# Changing a nanobody against ribosomal protein S6e

The target is 30S ribosomal protein S6e from unclassified Diapherotrites: MIVNLANPKTKKTYNVKTEGLVFIGRKLGETVDLNVINLKGEGQITGGSTKTGSPMVPFVTGSIQKKVLLSKGLAFKSRFKGEKKRRTVFGNTINEKVEQVNMKIVKIDHSVNLDELFPQKKKEEKK

The starting nanobody, numbered sequentially along its chain, is: DVQLQESGGGLVQAGGSLRLSCAASGSIDSFNLMGWWRQAPGKEREFVARIDKFGDIVLADSVKGRFTISIDSAENTLALQMNRLKPEDTAVYYCFAYRQNKYWGQGTQVTVSS

Predicted starting complex, target first:
């Protein structure tokens, strides 16, 4: 599993590789202790997606895949008025099908150096 | 090397109860997560219940209100109390533990007759 850990103060995002089972049962919007990824702090779960790319949504309860009819969102610019699309989404509760989790840092201990632990030079790691 | 050993499986009538136990070699408090998965004949292994080292518990929707998971640190065991059993609960139940690696027990058969 990949945790996309955002620091809203620095506007930096870190990709943290972890065992996904540690997040089973956590929900969108939940603030969790970052000790589950070996960090001293707290983070809020803001989103996620499954291995098949289905996004997690807050309006579907549980760890279920569901086809829903979506309309234009506030930030979404539709191609025509009244456009609706059926999309496969995942519920608000993490299970083993979730591949990515988005988090924002709520609190981080001053001793934690995220840039040292998670270098921003991801392209050099592809060697 | 962690070894997990399940016990407490067996045959029970629908509506009955069973208590599964999982003994771990080494300290059970050292795991980040422990839980129970089950596999019915011809089906994929499915999640049943888990508890993490912070005491957070999650149950599959199909067992909520019927099953209870707990850790006894003094006895070094993980337990699954299964109440109001249904024929659909018939499966091999596997104890699972995670630290750096994933560890599985050998499984215990639970059979619920109608």

All structures and binding outcomes here are computed by a structure prediction model, not measured.

## CDR2 and CDR3 against the target surface

What does R50L do in the binder's CDR2? Predicted affinity falls. R50 hydrogen-bonds to the backbone of target I24, although it also sits near the like charge of target R26. With leucine, the model finds no reliable placement for the binder. The hydrogen bond, which a leucine side chain cannot make, may be worth more than relief from the repulsion.

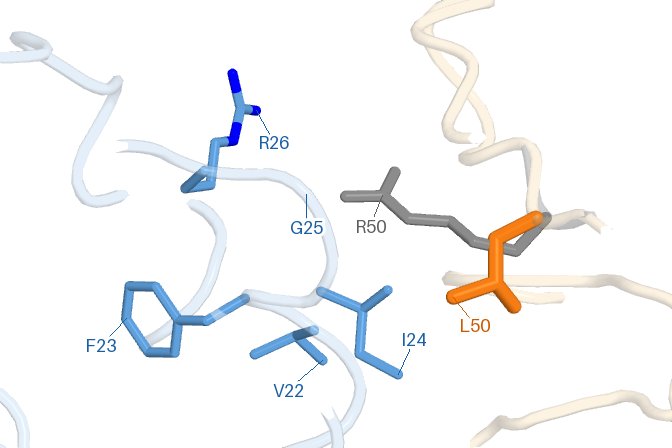
R50L overlaid on the earlier pose near target V22, F23, I24, G25 and R26, with the old side chain gray, the new one orange and target residues blue. The close-ups each come from a single predicted structure, whose polar contacts are dashed; the text goes by what most predictions agree on, which may be fewer bonds.

How does F96W fare in CDR3? It underperforms the starting design in silico. F96 rests against target L21, whereas the tryptophan variant has no dependable pose. Both side chains can cover a leucine, so the larger ring may simply lack room.

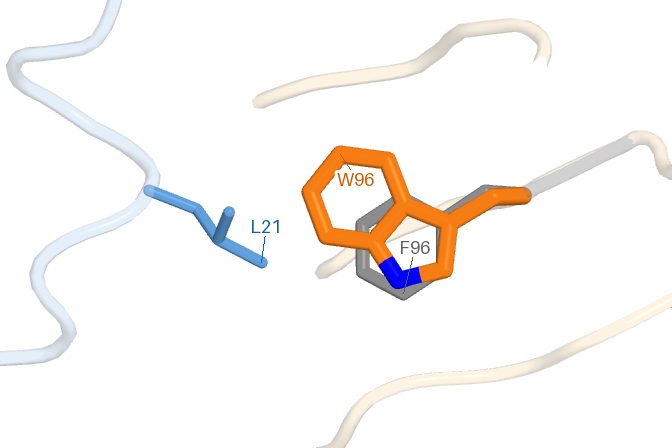
F96W overlaid on the earlier pose beside target L21.

What about L33V+F96L+Y98M, across CDR1 and CDR3? The predicted effect is negative. In the starting design, binder L33 grazes target L21 and V22, while the rings of F96 and Y98 meet target L21 and E19, respectively. The step shortens the first side chain and removes both rings, and the complex becomes uncertain. Lost packing is plausible, but no single change can be blamed.

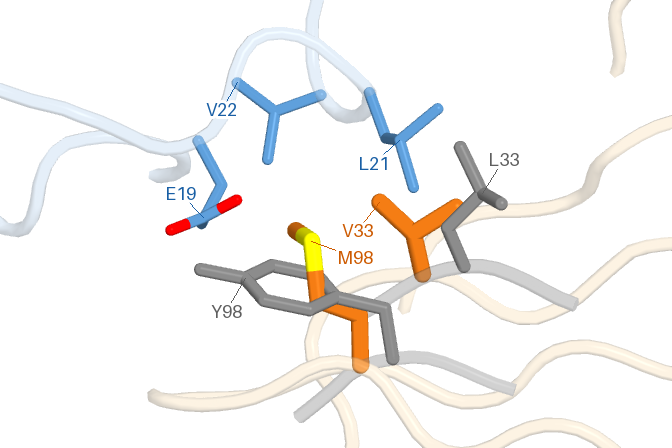
Y98M and L33V with target E19, L21 and V22.

What follows from D56E in CDR2? It is expected to hurt. D56 forms a salt bridge with target R26, and the glutamate variant cannot be placed with confidence. Because the charge is the same, the extra length and flexibility are the likely difficulty.

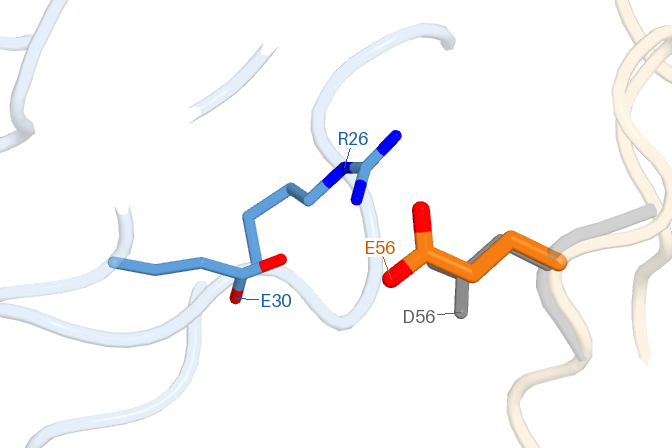
D56E overlaid on the earlier pose near target R26 and E30.

And V58W, farther along CDR2? The modelled interface deteriorates. V58 lies against target G25, and no convincing pose emerges with tryptophan. Glycine lets a partner come close to the backbone, which may leave too little space for a double ring.

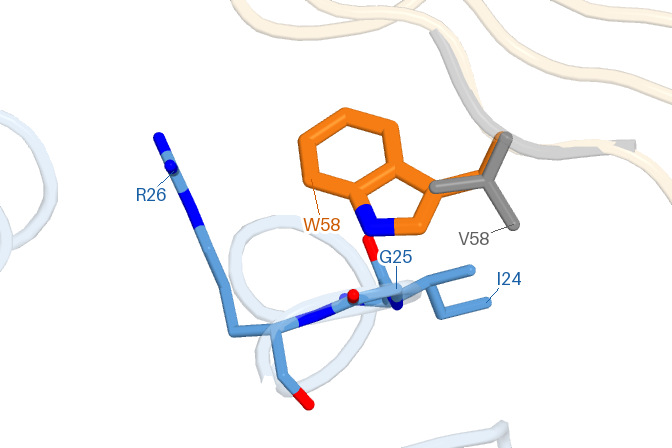
V58W overlaid on the earlier pose near target I24, G25 and R26.

How does Y98H in CDR3 compare? Predicted affinity is about unchanged. Y98 leans on target E19, and histidine keeps that contact while also reaching target L21. However, binder K102 loses its salt bridge to target E19, so gain and loss may cancel. The starting sequence remains the working design.

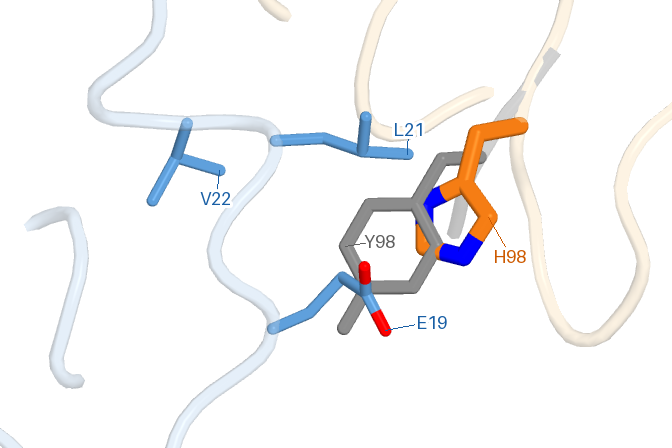
Y98H with target E19, L21 and V22.

## CDR1 and the neighboring loops

What happens with N32L in CDR1? Predicted affinity rises. N32 has no stable target contact, whereas leucine settles against target V22. Binder W37, in the framework, also gains contact with target I24. A nonpolar side chain probably suits this valine surface better than a polar amide does. N32L joins the working design.

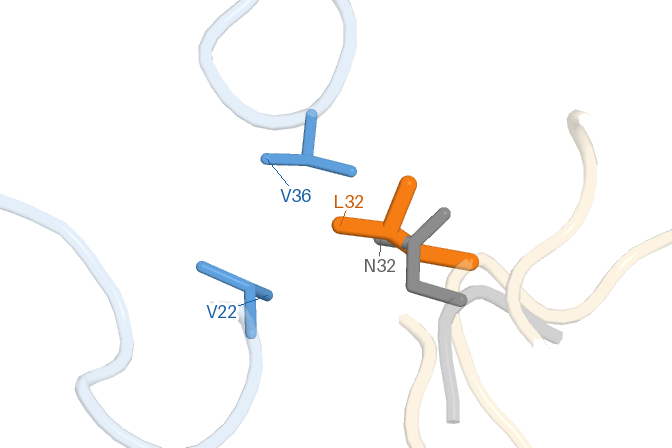
N32L with target V22 and V36.

On that background, what does F54W+F96I+Y98R do in CDR2 and CDR3? The modelled interface deteriorates sharply. Beforehand, binder F54 covers target N35 and V36, binder F96 meets target L21, and binder Y98 meets target E19. Afterward there is no trustworthy pose. Arginine could in principle pair with the target's glutamate, but nothing here shows that it does, and the effects of the three changes cannot be separated.

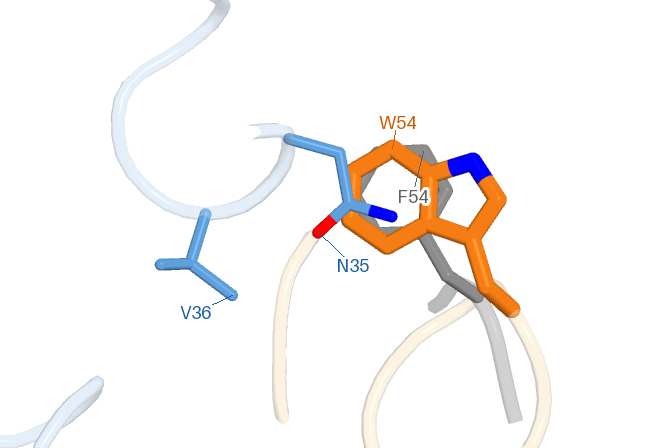
F54W with target N35 and V36.

How does F54Y fare on its own? It underperforms in silico. Tyrosine lies against target N35 and V36 just as phenylalanine does, so the contacts do not explain the result. The working design keeps F54.

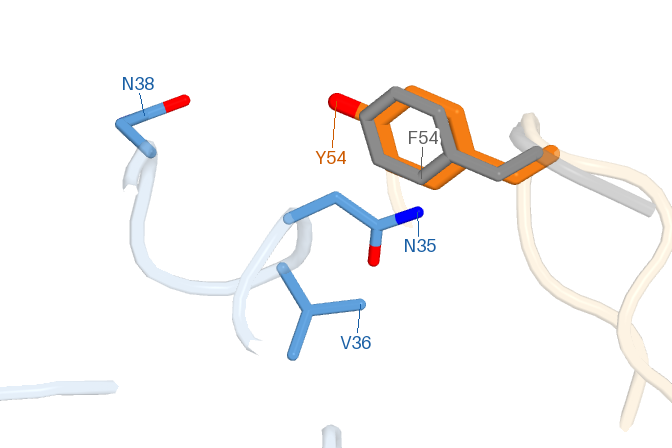
F54Y with target N35, V36 and N38.

What does Y98H do now that the binder carries L32? Predicted affinity falls steeply. Y98 still rests on target E19 in the working design, but this time the histidine variant cannot be reliably positioned. The contacts offer no clear reason for the difference. A change that looks neutral in one sequence need not stay neutral in a close relative.

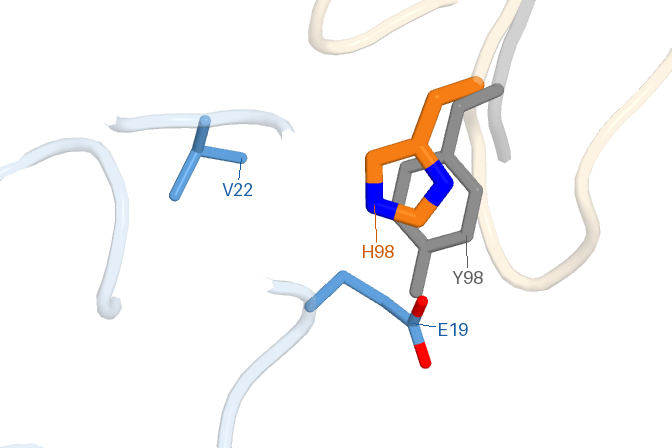
Y98H with target E19 and V22.

What comes of L33I+D56S+F96P, with a change in each CDR? The predicted effect is roughly neutral. Binder L33 only brushes target L21 and V22, while isoleucine sits against the valine. Binder D56 hardly reaches target R26 in this working design, while serine hydrogen-bonds to it. Proline gives up F96's contact with target L21, but binder W37 picks that leucine up. These shifts may offset one another, which suggests that F96 is replaceable in some settings. The changes are not carried forward.

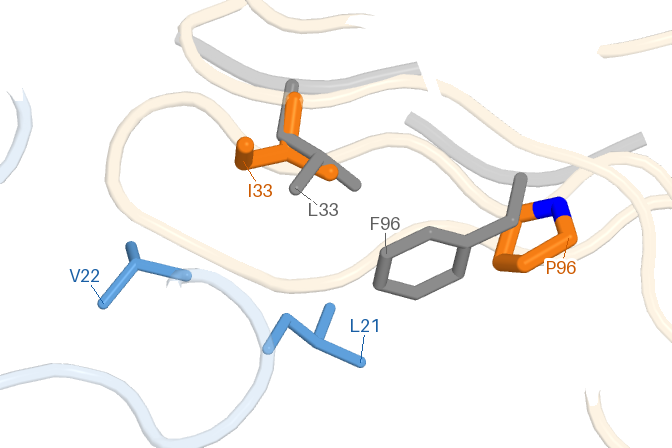
L33I and F96P with target L21 and V22.

And L33G+F54W+K102G, again across all three CDRs? The step is expected to hurt badly. The glycines remove L33's light touch on target L21 and V22, along with K102's salt bridge to target E19 and its contact with target L21. Tryptophan enlarges the ring that faces target N35 and V36. No credible pose results, and lost contacts, looser loops or added bulk could each contribute.

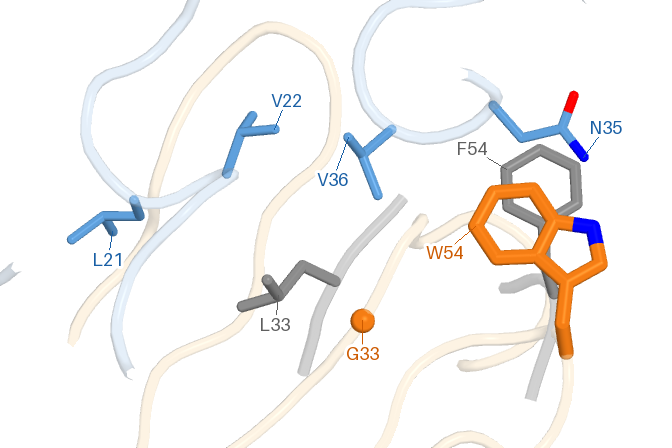
F54W and L33G with target L21, V22, N35 and V36.

## Around target V22 and V36

What does D52E do in CDR2? It outperforms the working design in silico. D52 touches target V36, and glutamate keeps that contact while adding a salt bridge to target R26. The extra methylene group probably brings the charge within reach. The same substitution has a negative predicted effect at binder position 56, so the useful length depends on the site.

Other contacts move as well. Binder Y98 gains target V22 and binder K102 now lies against target E19, while binder L32 leaves target V22 and binder F54 leaves target V36. Framework E44 also approaches the like charge of target E96. D52E joins N32L in the working design.

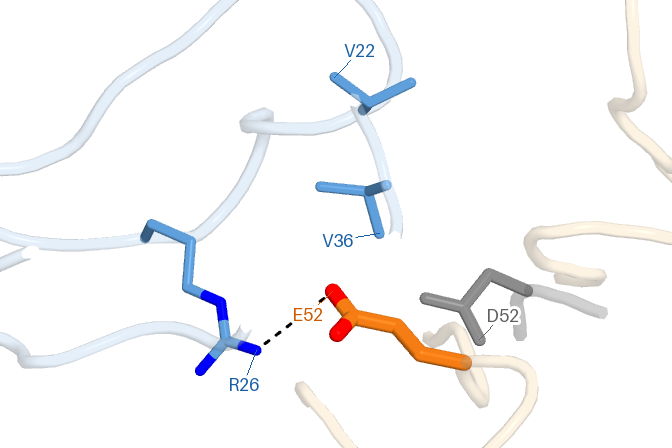
D52E with target V22, R26 and V36.

How does L32Q+D56E+Y98H compare with that design? The predicted effect is strongly negative. Binder L32 now rests on target V36, binder D56 pairs with target R26, and binder Y98 spans target E19 and V22. With all three replaced, the binder's position becomes uncertain. D56E and Y98H have each lowered predicted affinity alone, and glutamine may suit a valine poorly, but their shares here are unknown.

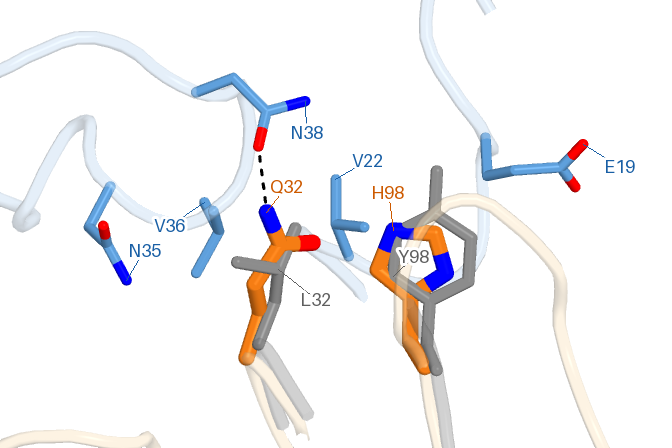
Y98H and L32Q with target E19, V22, N35, V36 and N38.

What about Y98H alone, with E52 in place? Predicted affinity falls. Tyrosine touches both target E19 and V22, whereas histidine retains only E19. The smaller, more polar ring may cover this surface less dependably, with a cost that varies with the surrounding sequence. Y98 stays.

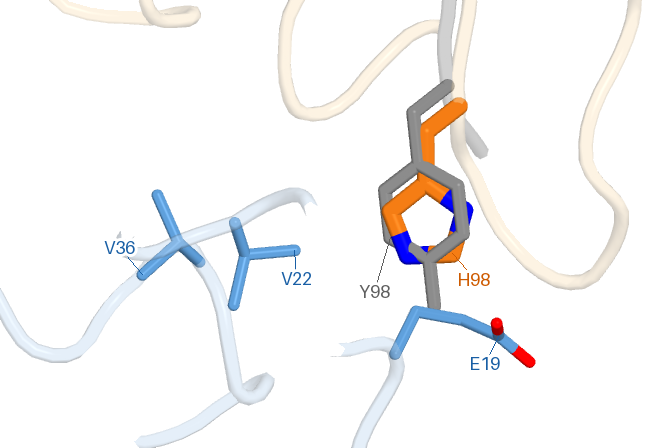
Y98H with target E19, V22 and V36.

What follows from L33W in CDR1? It underperforms in silico by a wide margin. L33 sits against target V22, while tryptophan reaches target L21, V22 and V36. At the same time, binder Y98 loses its contact with target V22. The large ring may be crowding out its neighbor, so touching more of the target does not guarantee a better prediction.

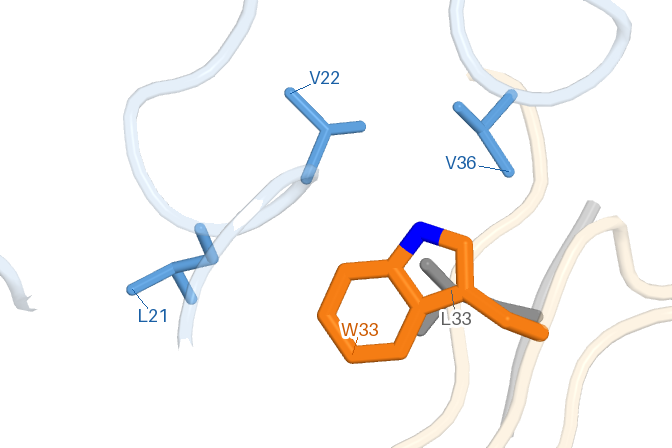
L33W with target L21, V22 and V36.

## The rim of the interface

What does D29S+R99N+Q100L do in CDR1 and CDR3? It is expected to help. None of the original residues holds a steady target contact, nor do S29 and N99, and L100 only skims target N38. The contacts therefore do not account for the gain. Removing two charges might alter the loops' shape or electrostatics, but no change is tested alone. All three are kept.

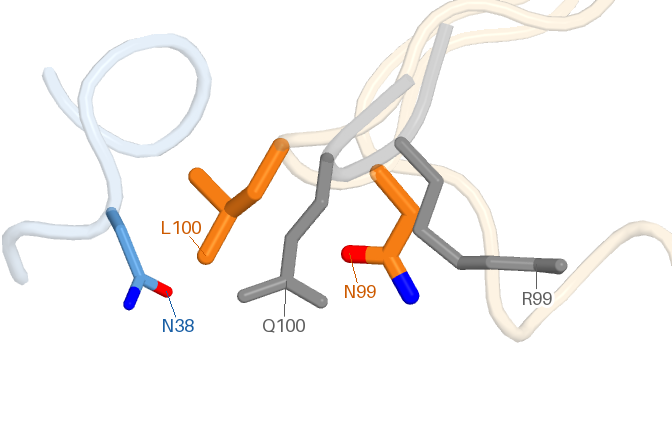
Q100L and R99N with target N38.

## The interface as a whole

The best design carries D29S+N32L+D52E+R99N+Q100L: DVQLQESGGGLVQAGGSLRLSCAASGSISSFLLMGWWRQAPGKEREFVARIEKFGDIVLADSVKGRFTISIDSAENTLALQMNRLKPEDTAVYYCFAYNLNKYWGQGTQVTVSS

It far outperforms the starting design in silico, although its modelled interface is only moderately confident.

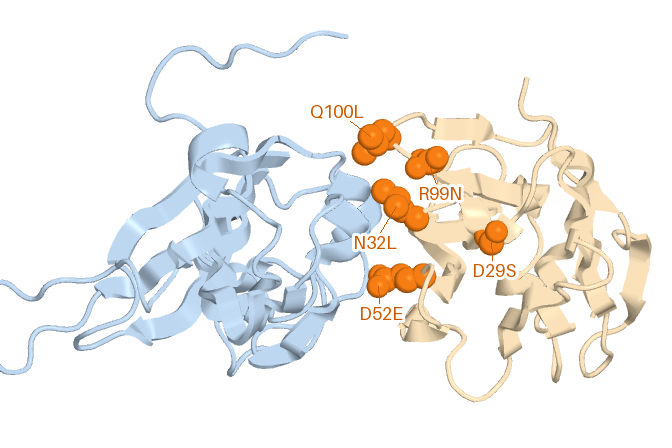
The final complex, with the target pale blue, the binder pale orange and side chains that differ from the start as orange spheres.

Along the target's I24 to K27 loop, the predictions favor acidic side chains of the appropriate length. Binder E52 and D56 both pair with target R26, and framework D61 pairs with target K27. Binder R50 hydrogen-bonds to the backbone of target V22 and I24, apparently earning its place despite the nearby positive charge. Framework F47 covers target I24, and the binder's compact V58 fits against target G25 and R26.

Around target E19, L21 and V22, the predictions favor moderately sized nonpolar or aromatic side chains at binder L33, F96 and Y98, with K102 supplying a positive charge for target E19. Binder K53 and F54 rest on target N35. Leucine is favored over asparagine at binder position 32, although it is not among the final design's steady contacts, and S29, N99 and L100 are supported only as a group.

The predictions argue against tryptophan at binder positions 33, 58 and 96, and against leucine at 50, tyrosine at 54, glutamate at 56 and histidine at 98. On this target they favor well-placed charges and modest nonpolar packing over larger rings.